Client: What surface of the target does this nanobody cover?

Consultant: It covers a patch of strands and the adjoining loop on an AA1-like domain-containing protein. All structures and binding effects here are predicted from modelled interfaces, not measured.

Client: Here is the target: MPSHLNHLLLISITLLHITYASSPPTWTFTAYPLPSCASEPTISLNGTGEVECTETAQQMRSYRFSATTETATNWSYSVRLYDQKECLYLSMIHDERDGECQGVGFWSWNVFGFER

And the starting binder: QVQLQESGGGLVQAGGSLRLSCAASGSTSSIKSMGWYRQAPGKEREFVAGITSDGSTNYADSVKGRFTISRDNAKNTVYLQMNSLKPEDTAVYYCAVSTVDLTVVLLGARGLYQYWGQGTQVTVSS

Structure prediction before any mutation:
């Protein structure tokens, strides 16, 4: 007869494994046509994973970015902001001041993953 | 990882209809937005239709009124119903999936789609 302890232990290990190997990290990105994150953003996105070069419909002048970090791998995300369309002429790489408004002019951006 | 399998392509006469399907598998809980792109010989890949996580849609002007995108979240499948087909619709059609919760205006932003199918050929004869 299988013991109840063995079933409880398997359930506990499974639950711990599922919890420990949780969802991939997420990020948020907002971008503003005005400096100092003034007015409403024209870009407001939540996602996971990397994002290839994406262009804006007008020049942005400020942004906010934040990302969670996966505990097991220390994996997270950041954003690059480019002076021109087609991700030409890098202006800024987000520097871990998550949630803070940062001023930069840009016409394109991408999201990349890294180990913190 | 998300894997995409397209089906439903083929040869059809002008004025006819086709229905494309794309089934997603793997890490499907991360899927937020889905779309269809197409690439004709000698041309760049272009947006055809997209659908948000809440079911809102957007279309390229060239297909508006003729094509309808829909999704079945229980099956993790996106569809493209193509009616009144023209020879100009001849292309390889690609399914695309985004893990970003896109707005309607951003459904055509190619860089926001991380996973792509291998494509299915649609040929419309005159």

How do they meet?

Consultant: Through CDR3. Numbering sequentially, not by an antibody scheme, binder T99, D101 and G111 pair backbones with target T48, N46 and E52. Binder V100, L106 and L112 supply nonpolar packing, and Q114 hydrogen-bonds to the backbone of target E50. Each mutant is built on and compared with the template, the best binder so far.

Client: I'm considering S30I with D101H. Does it bind better or worse?

Consultant: S30 in CDR1 grazes target T48, and D101 pairs with target N46. Far better, by prediction, so this becomes the template. H101 keeps the backbone bond and also rests against N46, while I30 brushes target P24 and T48. Binder L112 gains contact with target L45. The histidine ring's packing may explain the gain, but neither change is tested alone.

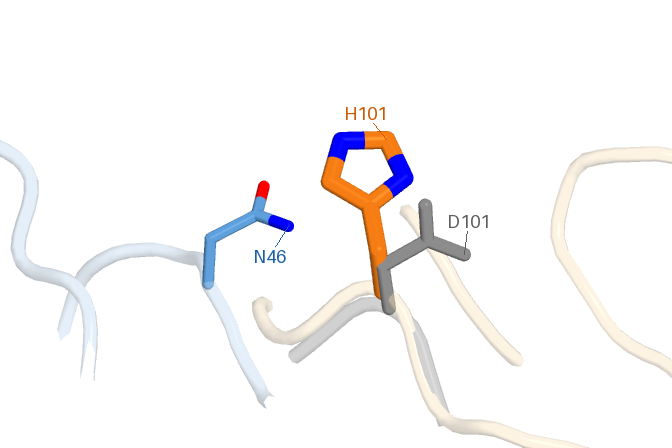
D101H beside target N46, with the old side chain gray, the new one orange and the target blue. Throughout, dashed lines are the polar contacts of just the one model drawn; the text follows the consensus of the predictions, so the two can differ.

Client: Does the A109M, L112R, Q114M mutant lose affinity?

Consultant: In CDR3, A109 skims target T54, L112 lies against target L45, V51 and W109, and Q114 bonds to target E50. Yes, predicted affinity falls sharply, and the template stays. No reliable pose emerges. Arginine's charge on a nonpolar patch is a plausible cause, though the other changes may contribute.

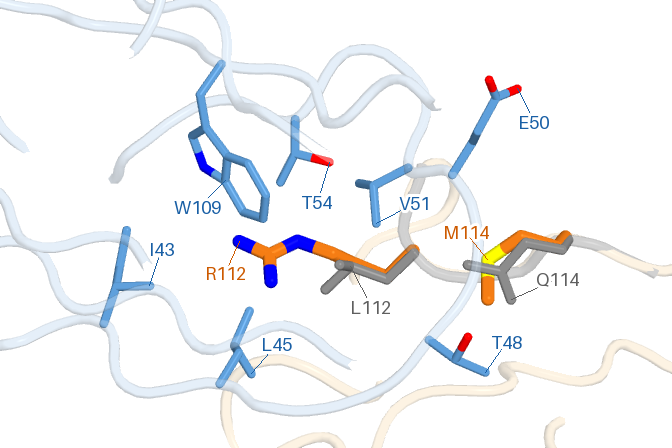
L112R and Q114M laid onto the earlier pose, near target L45, E50, V51 and W109.

Client: Should H101D with G111Y keep, gain or lose binding?

Consultant: H101 and G111 pair backbones with target N46 and E52. It is likely to lose heavily, so neither is kept. The binder's placement becomes uncertain. Aspartate may give up the ring's packing, and tyrosine may crowd a close backbone approach.

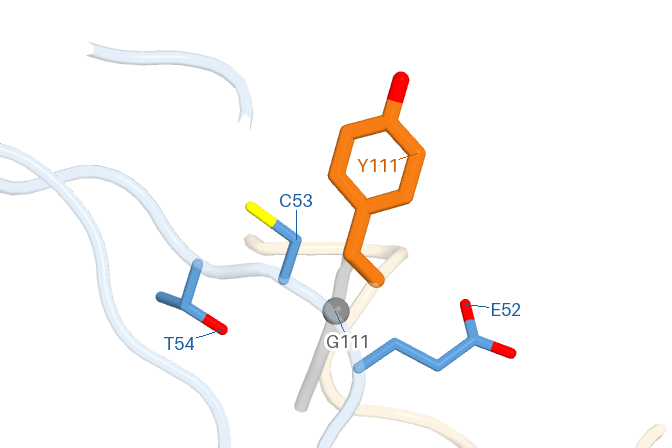
G111Y beside target E52, C53 and T54.

Client: Does S33A with T99Y leave binding intact?

Consultant: S33 in CDR1 has no steady contact, while T99 touches and hydrogen-bonds to target T48. Yes, and predicted binding improves, so both carry forward. Y99 loses a hydrogen bond but keeps its backbone pairing and packing, and A33 stays out of contact. Binder Q114 now bonds to the backbone of target T48 and leans on target E50, so the loop may sit better.

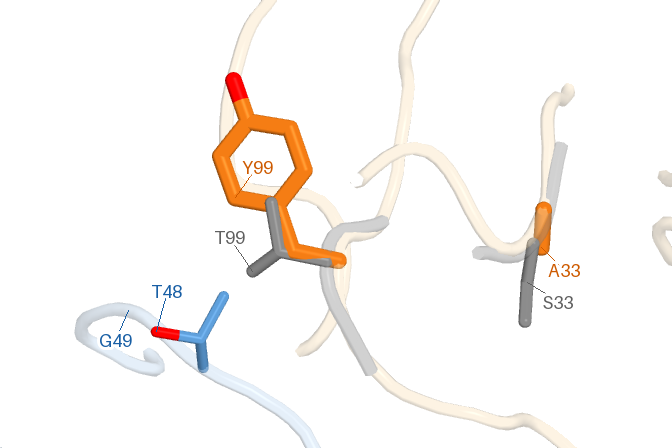
T99Y and S33A, with target T48 and G49.

Client: Were the binder to carry V100A and L112I, how would it fare?

Consultant: V100 sits against target W27 and L45, and L112 against target V51, T54 and W109. Likely far worse than the template, which stands. Without a dependable pose, I can only infer that shortening one side chain and moving the other's branch spoils the nonpolar fit.

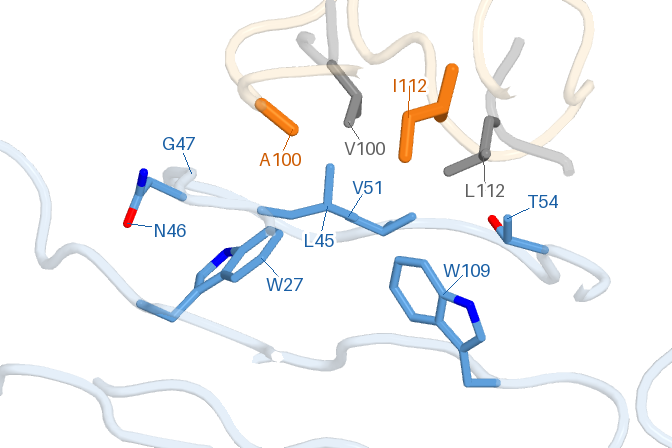
V100A and L112I among target W27, L45, V51 and W109.

Client: Would L106Q bind better or worse?

Consultant: L106 in CDR3 rests on target L45. Worse; predicted binding drops steeply, and leucine stays. The new contacts are uncertain, but a polar amide is probably a poor partner for the target's leucine.

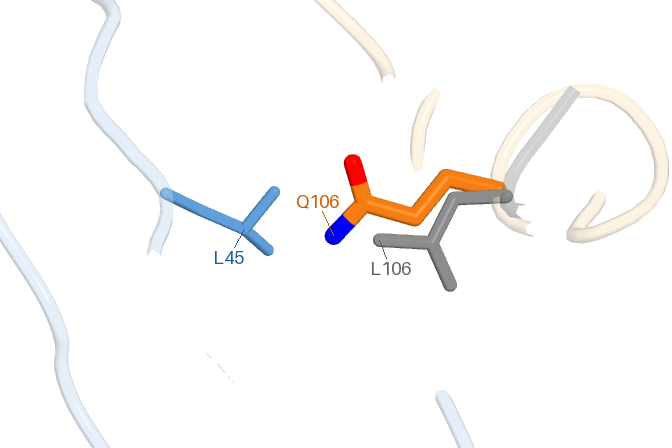
L106Q laid onto the earlier pose, beside target L45.

Client: Does V100S lose affinity?

Consultant: V100 nestles against target W27 and L45. Yes, a large loss is predicted, so valine remains. No convincing complex forms in the model. Serine is smaller and polar, and presumably leaves those hydrophobic side chains poorly covered.

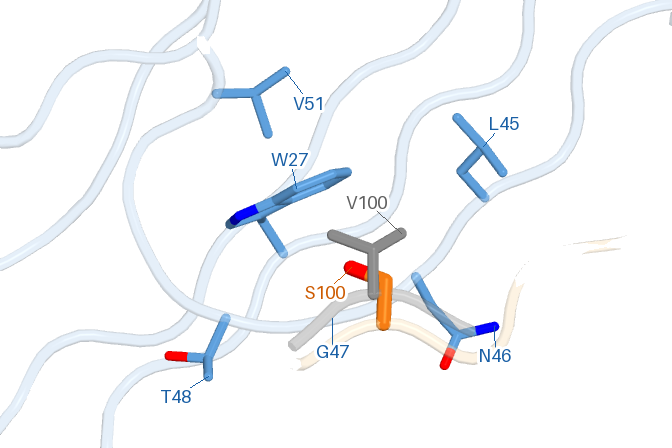
V100S laid onto the earlier pose, near target W27 and L45.

Client: Is V100N with L106E expected to keep, gain or lose binding?

Consultant: Both old residues touch target L45, and V100 also meets target W27. It is likely to lose a great deal, and the template holds. The pose is unresolved, but burying an amide and a charge probably strips their water without supplying replacement hydrogen bonds.

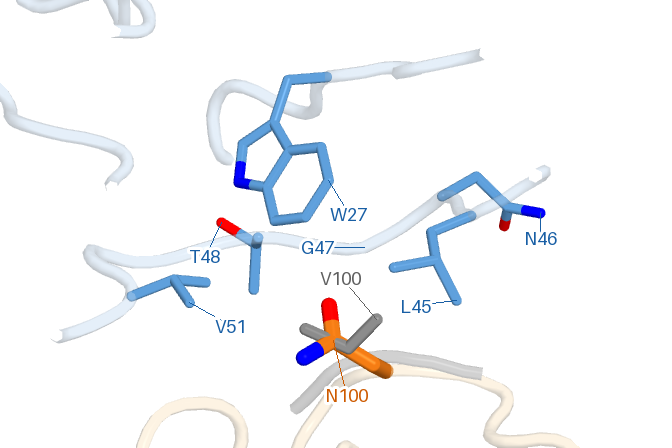
V100N on the earlier pose, with target W27, L45 and G47.

Client: Does G111N with Q114D leave binding intact?

Consultant: G111 pairs with target E52, and Q114 bonds to the backbones of target T48 and E50. No, predicted binding is badly impaired, and both are dropped. There is no trustworthy pose. Aspartate's side chain cannot donate hydrogen bonds as glutamine's does and may repel E50, while asparagine may disturb the backbone pairing.

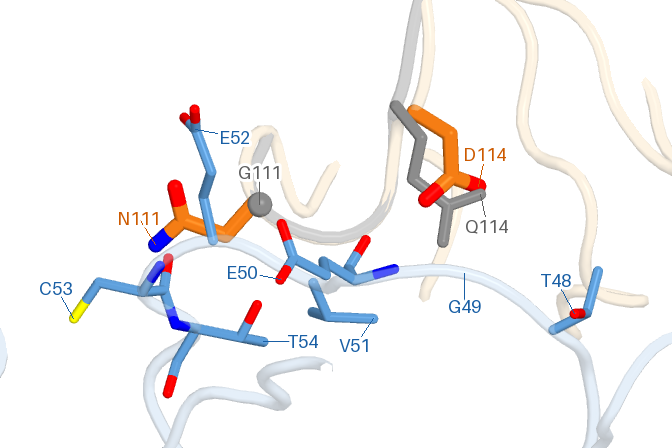
G111N and Q114D laid onto the earlier pose, near target T48, E50 and E52.

Client: How would a mutant with Y99N, H101D and V104P fare?

Consultant: Y99 and H101 lie against target T48 and N46, while V104, also in CDR3, makes no lasting contact. Likely far worse, leaving the template unchanged. The model cannot place it reliably. Losing both rings may cost packing, and proline may bend the loop, but these effects cannot be separated.

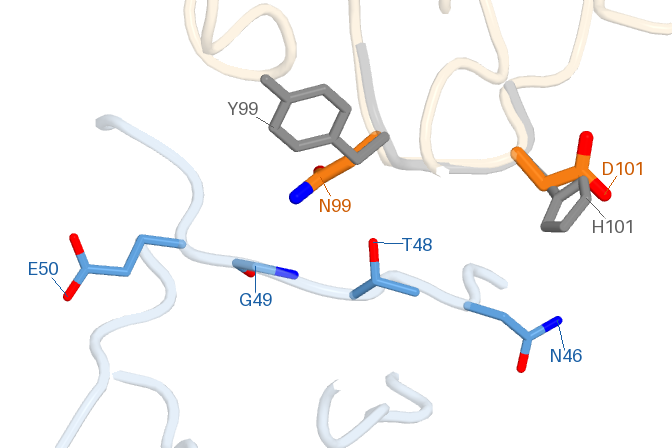
Y99N and H101D beside target N46 and T48.

Client: If I order G111E with L112P, should it bind better or worse?

Consultant: G111 pairs with target E52, and L112 covers target V51, T54 and W109. Much worse, by prediction, so neither is adopted. Its position is unsettled. Glutamate may be repelled by E52, and proline could both distort the backbone and remove leucine's reach.

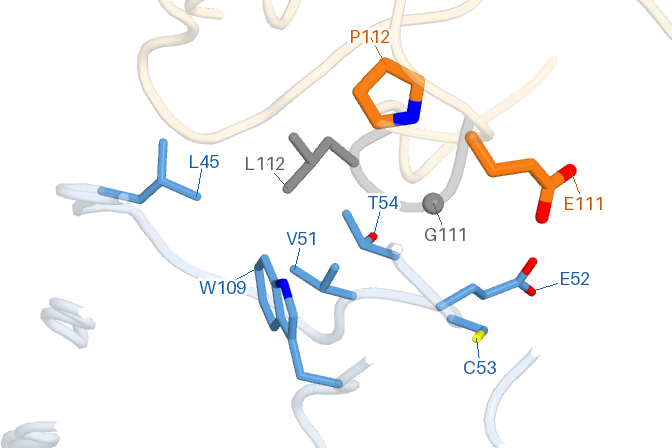
G111E and L112P laid onto the earlier pose, near target V51, E52 and W109.

Client: Does V100M lose affinity?

Consultant: Again, V100 contacts target W27 and L45. Yes, computed affinity drops greatly, and valine is retained. No clear pose results. Methionine is nonpolar but longer, which suggests that size and shape matter here as well as hydrophobicity.

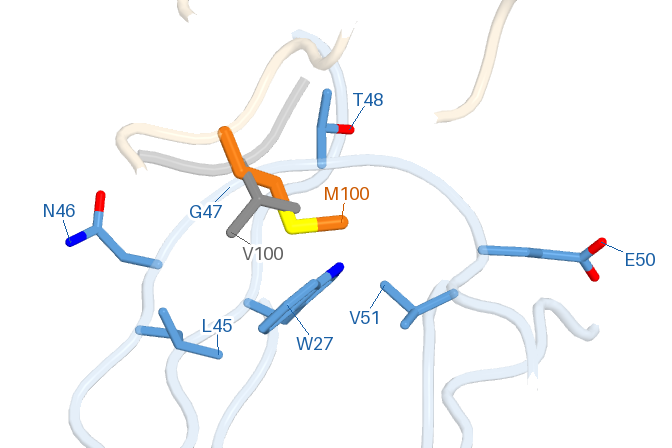
V100M laid onto the earlier pose, near target W27, L45 and V51.

Client: Should M34R keep, gain or lose binding?

Consultant: M34 in CDR1 has no consistent contact with the target. It is likely to gain binding, and R34 joins the template. Arginine makes no steady contact either, so the contacts do not explain this result.

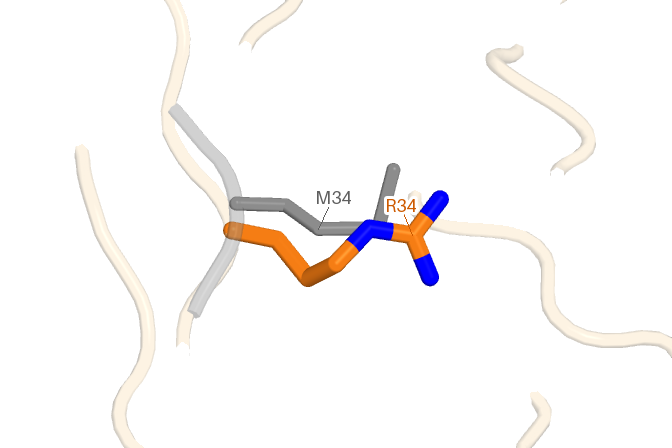
M34R, with no target residue close enough to draw.

Client: Does A109L leave binding intact?

Consultant: Binder A109 just brushes target T54. No, it impairs predicted binding, so alanine stays. Leucine still only grazes T54, and the contacts offer no clear reason for the loss.

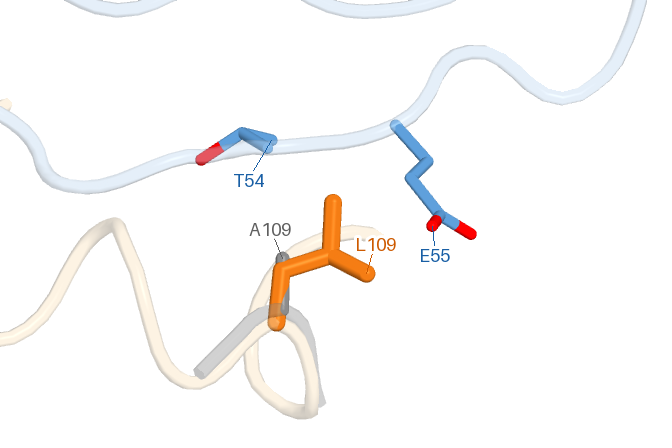
A109L beside target T54 and E55.

Client: Were the binder to carry L102M, L106F and G108P, how would it fare?

Consultant: Of these CDR3 residues, only L106 has a steady partner, target L45. Likely better than the template, and all three carry forward. F106 spans target I43 and L45, M102 lightly touches L45, and P108 has no steady contact. The ring may cover more hydrophobic surface and proline may stiffen the loop, but no single change can take the credit.

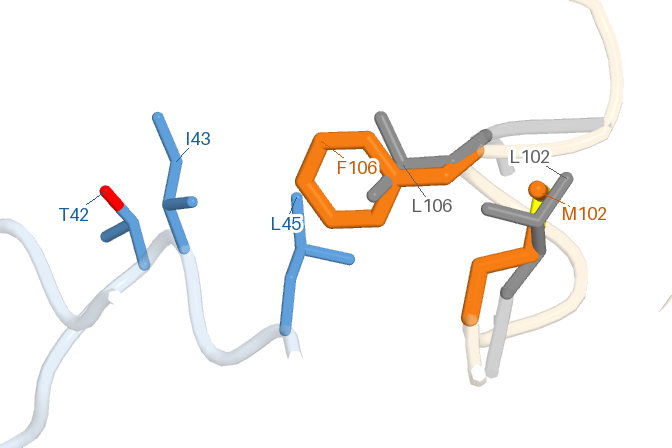
L106F and L102M beside target T42, I43 and L45.

Client: Does G111N alone bind better or worse?

Consultant: G111 pairs backbones with target E52. Worse; predicted binding drops, and glycine stays. N111 presses against target E52 and C53 and bonds to the C53 backbone, but the E52 pairing disappears. The new contacts apparently do not make up for it.

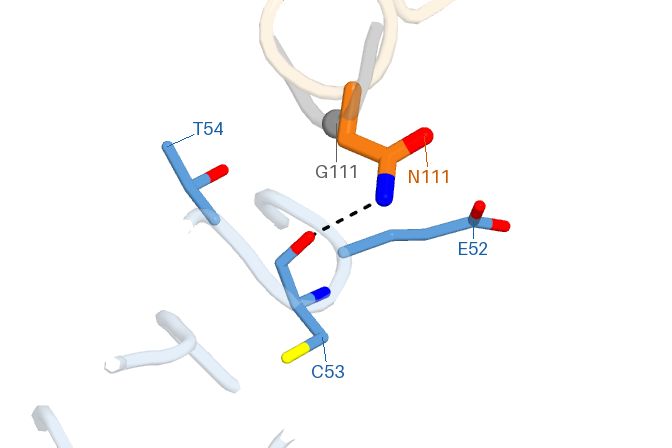
G111N beside target E52, C53 and T54.

Client: Which design is best overall?

Consultant: The one carrying S30I, S33A, M34R, T99Y, D101H, L102M, L106F and G108P. It is predicted to bind far better than the start, with a confidently modelled interface.

Its sequence is: QVQLQESGGGLVQAGGSLRLSCAASGSTSIIKARGWYRQAPGKEREFVAGITSDGSTNYADSVKGRFTISRDNAKNTVYLQMNSLKPEDTAVYYCAVSYVHMTVVFLPARGLYQYWGQGTQVTVSS

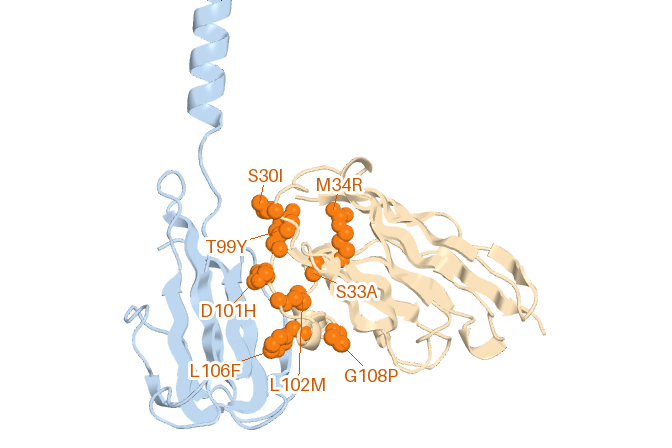
The final complex, with the target pale blue, the binder pale orange and side chains that differ from the start as orange spheres.

Client: What does this target want from a binder?

Consultant: The predictions favor a CDR3 that combines backbone pairing with well-fitted nonpolar side chains. Binder positions 99, 101 and 111 pair with target T48, N46 and E52, with rings accommodated at the first two and glycine preferred at the third. Binder Q114 adds hydrogen bonds to the target loop's backbone.

For packing, they favor compact valine at 100 against target W27 and L45, leucine or phenylalanine at 106 over target L45, and leucine at 112 against target L45, V51 and W109. The preferences at 99, 101, 112 and 114 rest only on combined changes. The predictions argue against polar side chains on this hydrophobic patch, a longer residue at 100, leucine at binder position 109 and replacing G111.